Researcher: A lone tryptophan sits among the aromatic and polar side chains at this site on a bacterial deazaflavin-dependent nitroreductase.

The target's sequence is: MGDYNSRNIEEFRANRGKVAAFGEAPLLILHSVGAKSGQERLNPVAYLPVGDDWAIFASRAGTPRNPDWYYNLKAHPAAAIEIGTSDGVQTIAVTARELTGTERDDIWNRQKALAPGFADYEQQTQGRVIPVILLTRRS

The starting minibinder, 88 residues long, is: SKIFGLTLTELFKLIDRHIARAEKRAKKDPGFAELIDIYNEFLEQMGNIGLTFKADSPQSKYYARELKELLEKNPEVKEAVKKLVREQ

Backbone model:
Amino acid sequence: MGDYNSRNIEEFRANRGKVAAFGEAPLLILHSVGAKSGQERLNPVAYLPVGDDWAIFASRAGTPRNPDWYYNLKAHPAAAIEIGTSDGVQTIAVTARELTGTERDDIWNRQKALAPGFADYEQQTQGRVIPVILLTRRS
Amino acid sequence: SKIFGLTLTELFKLIDRHIARAEKRAKKDPGFAELIDIYNEFLEQMGNIGLTFKADSPQSKYYARELKELLEKNPEVKEAVKKLVREQ
């Protein structure tokens, strides 16, 4: 399937990175390379700004499995994001890195404070630690 | 916003309870194969933006509408959902 995101992506691109149904949460569109297929995959994802970087969270709604884009980024860390600006949407090349230890925990705790649904997810994962991925601009 | 008398949350819980049976059926029934794909995609997207499985939130209504549209386009998936609802 894969195409039911397309209306959200169209709105994101036409509305300076905002999708009305998703409220005020900061959003990016993640571009990843399918780990098996090699095909480009696009996902709207809520993010947390971390200095000049972007953090995203592989929650998969609290189920015991990671989302497919997590495995895509592990296999192909060179990725891209679309970000809203005052002038429209900008595409930025990024490198993905999974955070660990206290660095991961600090950012995870910040996200839970801002978006309580992620705390609910954490309670449901049955032992899976939700990965936190830092996206850093690639020059 | 309900699908065959179920909220989005109730429907996803129904699918989850019967996921092993649905996967078995998927080997011979493309409607169940596609249902599993849709279910996995919706879970991924809802998690990406931090949605919880609460009935009647604006976000839940949005995804219920999206699922209804997908079922209208895919009669074999719609039939698979009907079978699961009947077998409750």
């Amino acid at each position: 399937m894969g195409d039911y995101n397309s209306r959200n992506i169209e709105e994101f691109r036409a509305n300076r990175g905002k999708v009305a149904a998703f409220g005020e949460a900061p959003l990016l569109i993640l571009h990843s390379v399918g780990a098996k297929s090699g095909q480009e995959r696009l996902n709207p994802v809520a993010y947390l700004p971390v200095g000049d970087d972007w953090a995203i969270f592989a929650s998969r709604a609290g189920t015991p499995r990671n989302p497919d884009w997590y495995y895509n980024l592990k296999a192909h860390p060179a990725a891209a994001i679309e970000i809203g600006t005052s002038d429209g949407v900008q595409t930025i090349a990024v490198t993905a890195r999974e955070l660990t230890g206290t660095e991961r925990d600090d950012i995870w705790n910040r996200q839970k404070a801002l978006a309580p649904g992620f705390a609910d997810y954490e309670q449901q994962t049955q032992g899976r630690v939700i990965p936190v991925i830092l996206l850093t601009r690639r020059s | 916003s309900k699908i065959f008398g179920l909220t989005l949350t109730e429907l996803f819980k129904l699918i989850d309870r019967h996921i092993a049976r649905a996967e078995k059926r998927a080997k011979k029934d493309p409607g169940f194969a596609e249902l599993i794909d849709i279910y996995n995609e919706f879970l991924e997207q809802m998690g990406n933006i931090g949605l919880t499985f609460k009935a009647d939130s604006p976000q839940s209504k949005y995804y219920a509408r999206e699922l209804k549209e997908l079922l209208e386009k895919n009669p074999e998936v719609k039939e698979a959902v009907k079978k699961l609802v009947r077998e409750q």

How do they meet?

Modeller: All the structures and binding effects here come from prediction, with none measured in a laboratory. The binder's second helix lies across the site, where its Asn48 hydrogen-bonds to that tryptophan, Trp69. Its third helix meets the target's Tyr4, Arg7 and Phe22. Each swap is made on the reference, the best design so far, beginning with this one.

Researcher: What does I49L, in the second helix, do?

Modeller: The design ranks about the same, so Ile49 stays. Leucine rests against the target's Phe22 just as isoleucine does, suggesting that the ring accepts either branched hydrocarbon.

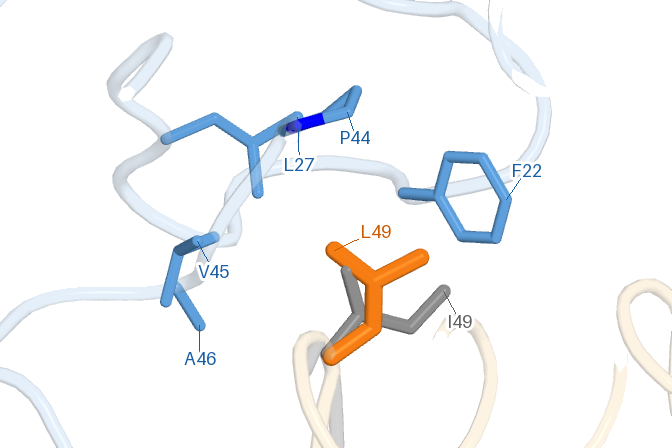
I49L is shown with the old side chain gray, the new one orange, and the target's Phe22, Leu27, Pro44, Val45 and Ala46 blue. In every panel, a dashed line is a polar contact in that particular model; the text goes by what most predictions agree on, which may be fewer bonds.

Researcher: And N48R together with I49L?

Modeller: Predicted binding is far weaker, and the pair is dropped. In the reference, binder Asn48 touches the target's Val45, pairs backbones with Ala46 and bonds to Trp69. The variant cannot be placed reliably. Since I49L alone is neutral, the long, charged arginine is the likely cause.

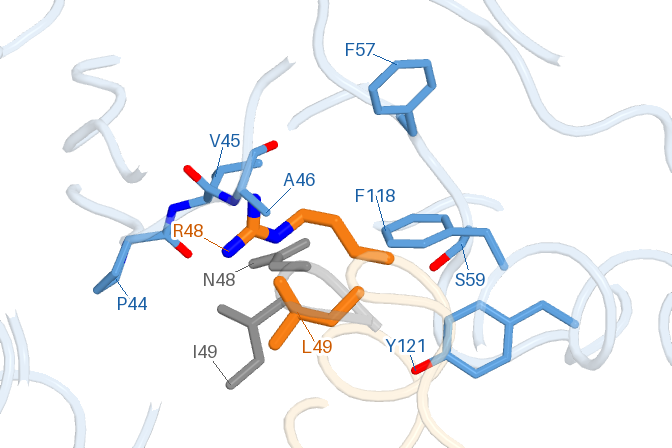
N48R and I49L are laid onto the earlier pose, near the target's Val45, Ala46, Ser59 and Tyr121.

Researcher: What about Y63F, in the third helix?

Modeller: It ranks higher and becomes the reference. Both rings lie against the target's Phe22, while binder Gln59 loses a hydrogen bond to the backbone of target Ala21. Removing the hydroxyl may suit a nonpolar neighbour, though the contacts show no clear cause.

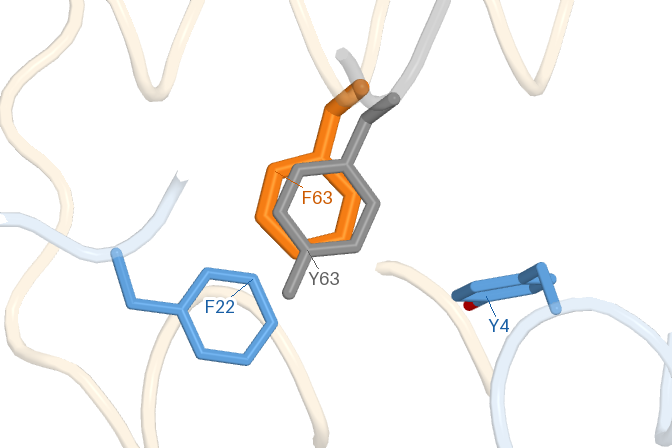
Y63F is shown with the target's Tyr4 and Phe22.

Researcher: How does M46Y fare in the second helix?

Modeller: Predicted affinity is essentially unchanged, so methionine stays. Binder Met46 bonds through its backbone to the target's Tyr121, whereas tyrosine bonds to the target's Asn8 and leans on Phe22. The exchange appears to be an even one.

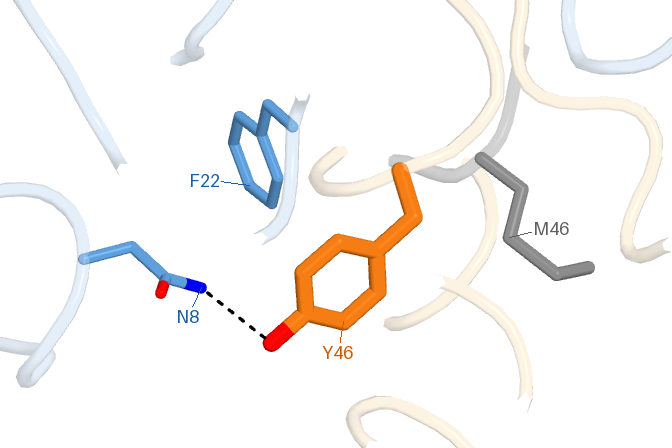
M46Y appears beside the target's Asn8 and Phe22.

Researcher: Suppose F42W in the second helix comes with L70F in the third?

Modeller: The modelled interface deteriorates, and neither is kept. Tryptophan retains the phenylalanine's contact with the target's Tyr4, but binder position 70 leaves the target's Met1 and only grazes Tyr4. The binder shifts, perhaps to accommodate the extra bulk, though the two effects cannot be separated.

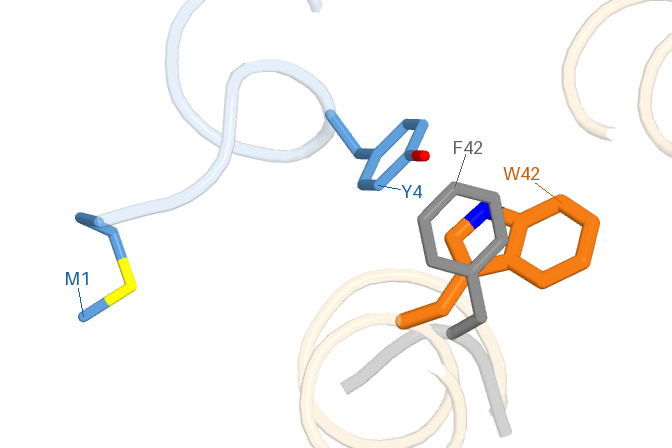
F42W is shown with the target's Met1 and Tyr4.

Researcher: What happens with I38F, earlier in the second helix?

Modeller: That design ranks far lower. Phenylalanine touches the target's Met1 as isoleucine does, but binder Phe42 loses the target's Tyr4, and binder Tyr62 loses its hydrogen bond to target Asn8. The larger ring may disturb how both helices sit.

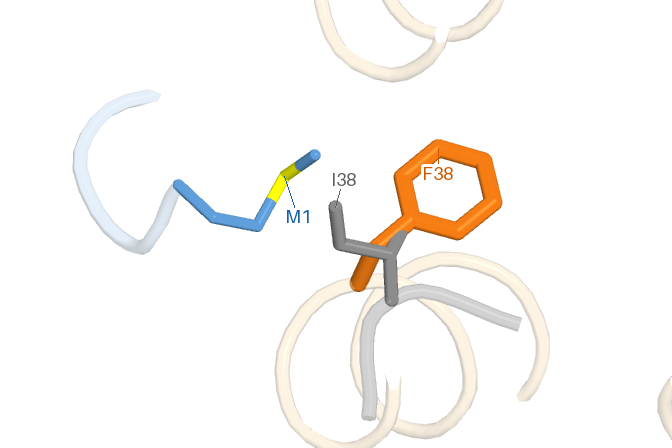
I38F appears next to the target's Met1.

Researcher: And I49D?

Modeller: Predicted binding is weaker, so the reference holds. Aspartate gives up the target's Phe22 and merely brushes Phe118. The binder moves, and its Asn48 loses the backbone pairing with target Ala46. A carboxylate is costly to strip of water, which probably makes it a poor partner for this hydrophobic patch.

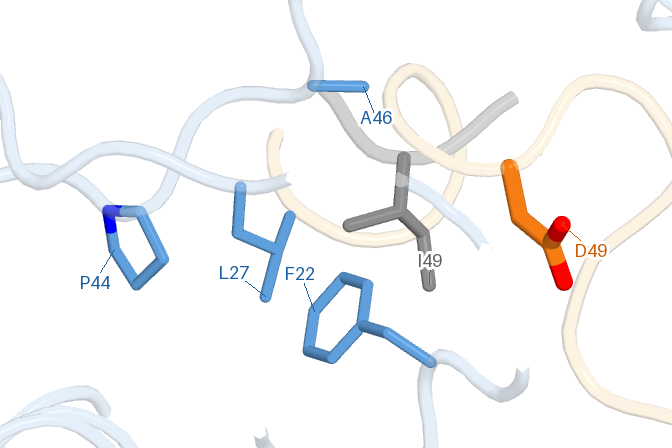
I49D is shown among the target's Phe22, Leu27, Pro44 and Ala46.

Researcher: What does N48Y do?

Modeller: It ranks far lower. The asparagine's fit against the target's Val45, Ala46 and Trp69 gives way to a complex with no dependable arrangement. Taken with the arginine result, this suggests a tight space suited to a small polar side chain.

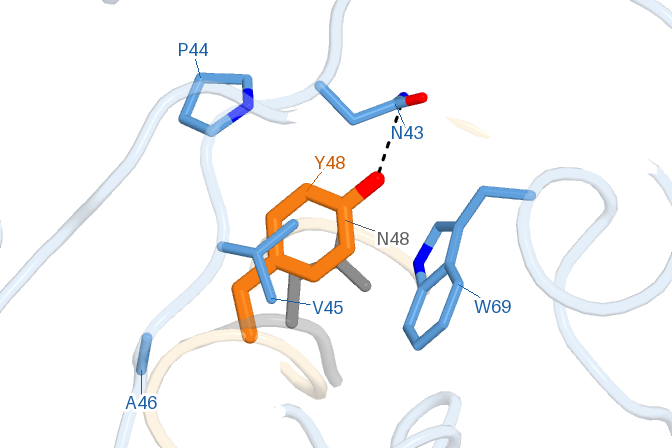
N48Y is shown with the target's Asn43, Val45, Ala46 and Trp69.

Researcher: How about Q45F, a turn back along that helix?

Modeller: Predicted affinity is lower. In the reference, binder Gln45 lies against the target's Tyr4, and phenylalanine reaches Phe22 and Pro44 as well. However, binder Phe63 loses the target's Phe22, and binder Ile38 loses the target's Met1. The new ring may be competing with packing that is already useful.

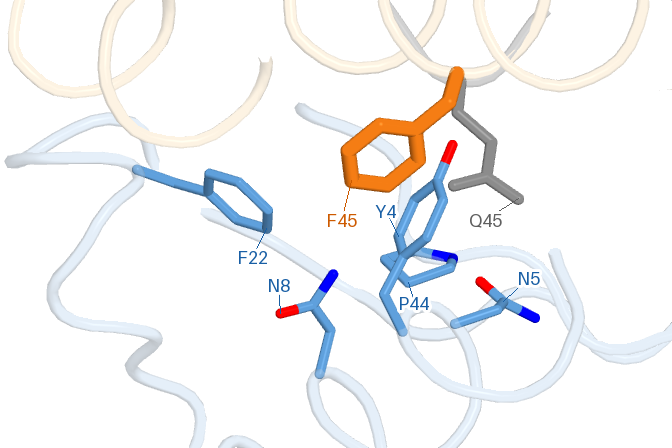
Q45F appears with the target's Tyr4, Phe22 and Pro44.

Researcher: And Q45F combined with L51K, in the loop after the second helix?

Modeller: This also ranks below the reference, and both are dropped. The ring meets the target's Asn8, Ala21, Phe22 and Pro44. Lysine lacks the leucine's backbone bond to target Tyr121 and scarcely reaches target Gly117. The pose shifts and binder Asn48 loses its backbone pairing, so the added packing may not repay the lost hydrogen bonds.

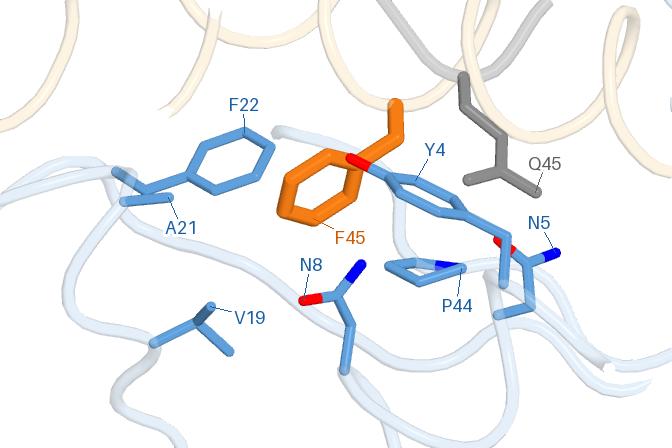
Q45F is shown with the target's Asn8, Ala21, Phe22 and Pro44.

Researcher: What comes of I38E?

Modeller: The modelled interface deteriorates. Isoleucine's contact with the target's Met1 disappears, and glutamate finds no lasting partner, although salt bridges form elsewhere to the target's Arg60 and Arg65. With phenylalanine also disfavored, this position seems to suit a medium-sized aliphatic group.

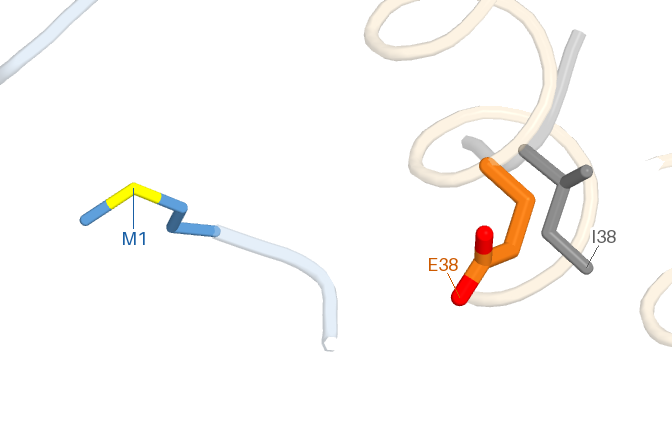
I38E is shown beside the target's Met1.

Researcher: What about E66D in the third helix?

Modeller: Predicted binding is weaker, and glutamate stays. Binder Glu66 rests on the target's Tyr4 and forms a salt bridge with its Arg7. Aspartate hardly reaches either, and the binder shifts. The charge is the same, so the side chain is probably a carbon too short.

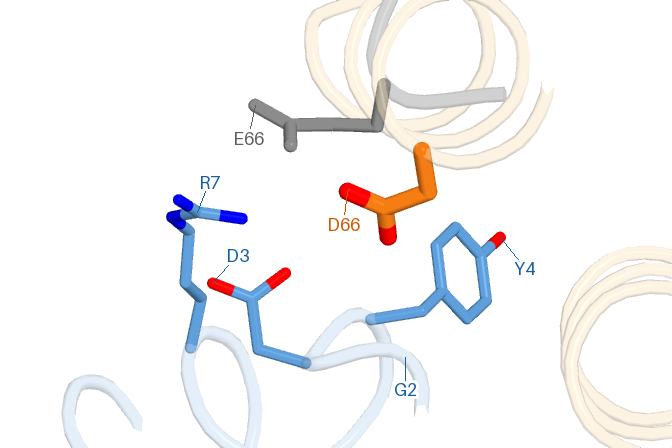
E66D is shown with the old binder laid onto the new pose, near the target's Tyr4 and Arg7.

Researcher: How does M46E fare?

Modeller: Predicted affinity is higher, and the swap joins Y63F in the reference. Glutamate keeps the methionine's backbone bond to the target's Tyr121. In the binder's first helix, Lys13 gains hydrogen bonds to the target's Ala61 backbone and Gln124. That may help, but the same bonds appear in the lower-ranked I49D design, so they cannot be the whole explanation.

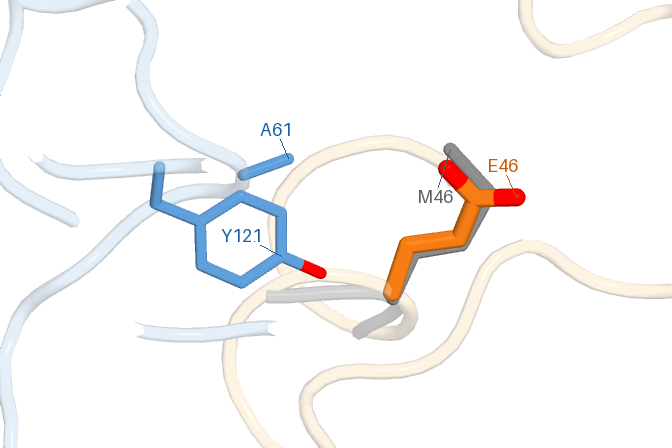
M46E appears with the target's Ala61 and Tyr121.

Researcher: What does I49D do on this new reference?

Modeller: Here it ranks far lower. Aspartate stays against the target's Phe22, as isoleucine does, but binder Leu51 and Phe53 both lose that ring, and binder Asn48 loses its bond to target Trp69. Again, a charge here seems to unsettle the neighbouring contacts.

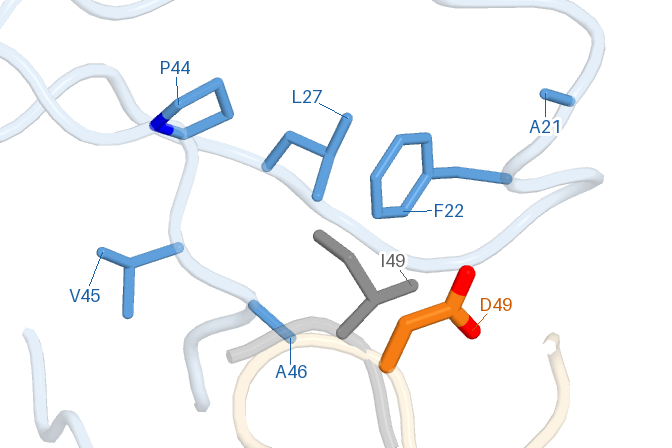
I49D is shown with the target's Ala21, Phe22, Leu27 and Val45.

Researcher: And Y39V in the second helix, with L51R in the loop?

Modeller: The modelled interface improves, and both are carried forward. Binder Tyr39 hydrogen-bonds to the target's Arg60, while valine has no stable contact. Arginine keeps the leucine's backbone bond to target Tyr121 but gives up its packing on target Phe22. Binder Asp16 takes over from Glu23 in a salt bridge to the target's Arg65. These changes do not readily explain the gain, and neither swap can be credited alone.

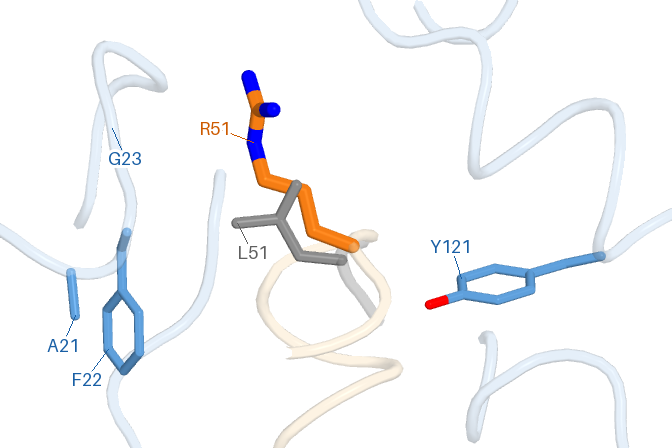
L51R is shown with the target's Ala21, Phe22, Gly23 and Tyr121.

Researcher: What about N40Y in the second helix?

Modeller: The design ranks lower, so asparagine stays. Its hydrogen bond to the target's Arg60 is replaced by a ring lying against Arg60 and Arg65, and binder Glu44 loses its contact with that same Arg60. The directed polar bond appears to be worth more than the broader packing.

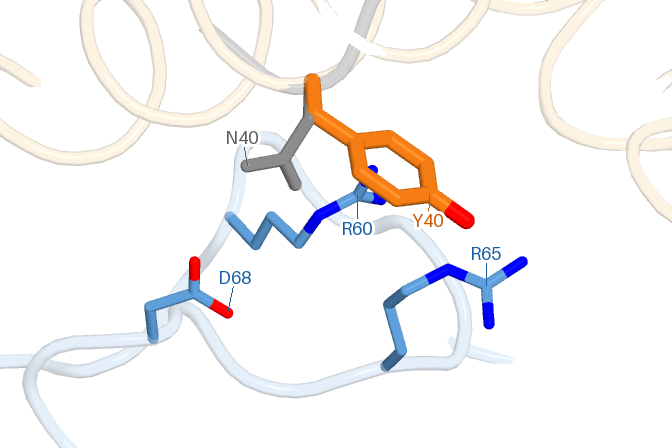
N40Y appears with the target's Arg60, Arg65 and Asp68.

Researcher: Which design is best overall?

Modeller: The one carrying Y39V, M46E, L51R and Y63F. It ranks far higher than the start, and its interface is predicted with confidence.

Its sequence is: SKIFGLTLTELFKLIDRHIARAEKRAKKDPGFAELIDIVNEFLEQEGNIGRTFKADSPQSKYFARELKELLEKNPEVKEAVKKLVREQ

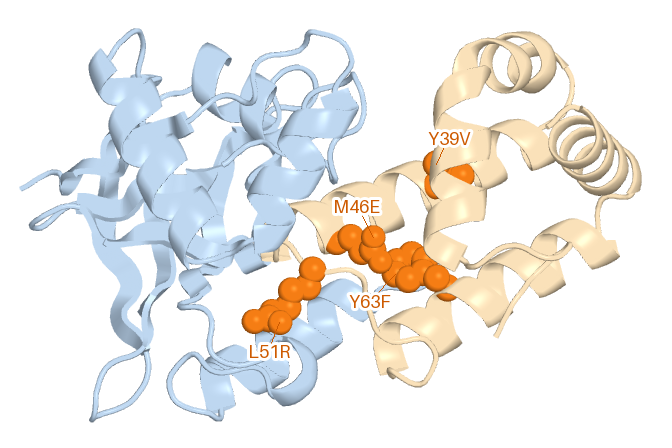
The whole final complex is shown with the target pale blue, the binder pale orange and the side chains that differ from the start as orange spheres.

Researcher: So what does this target want from a binder?

Modeller: The predictions favor an anchor at the end of the binder's second helix. A compact, polar Asn48 meets the target's Ala46 and Trp69, and isoleucine or leucine at binder position 49 covers the target's Phe22. Around these, the backbones of binder positions 46 and 51 bond to target Tyr121, with glutamate preferred at 46 and arginine at 51 supported only alongside Val39.

Farther out, they favor the binder's aliphatic Ile38 against target Met1, its Asn40 bonded to target Arg60, and phenylalanine over tyrosine at its position 63. Binder Lys13 and Asp16 add polar contacts, and Gln59 and Tyr62 cover the target's Tyr4, though no swap tests these four directly.

On the binder, the predictions advise against bulky side chains at 48, aspartate at 49, a ring or an acid at 38, aromatic replacements at 40 and 45, and a shorter acid at 66.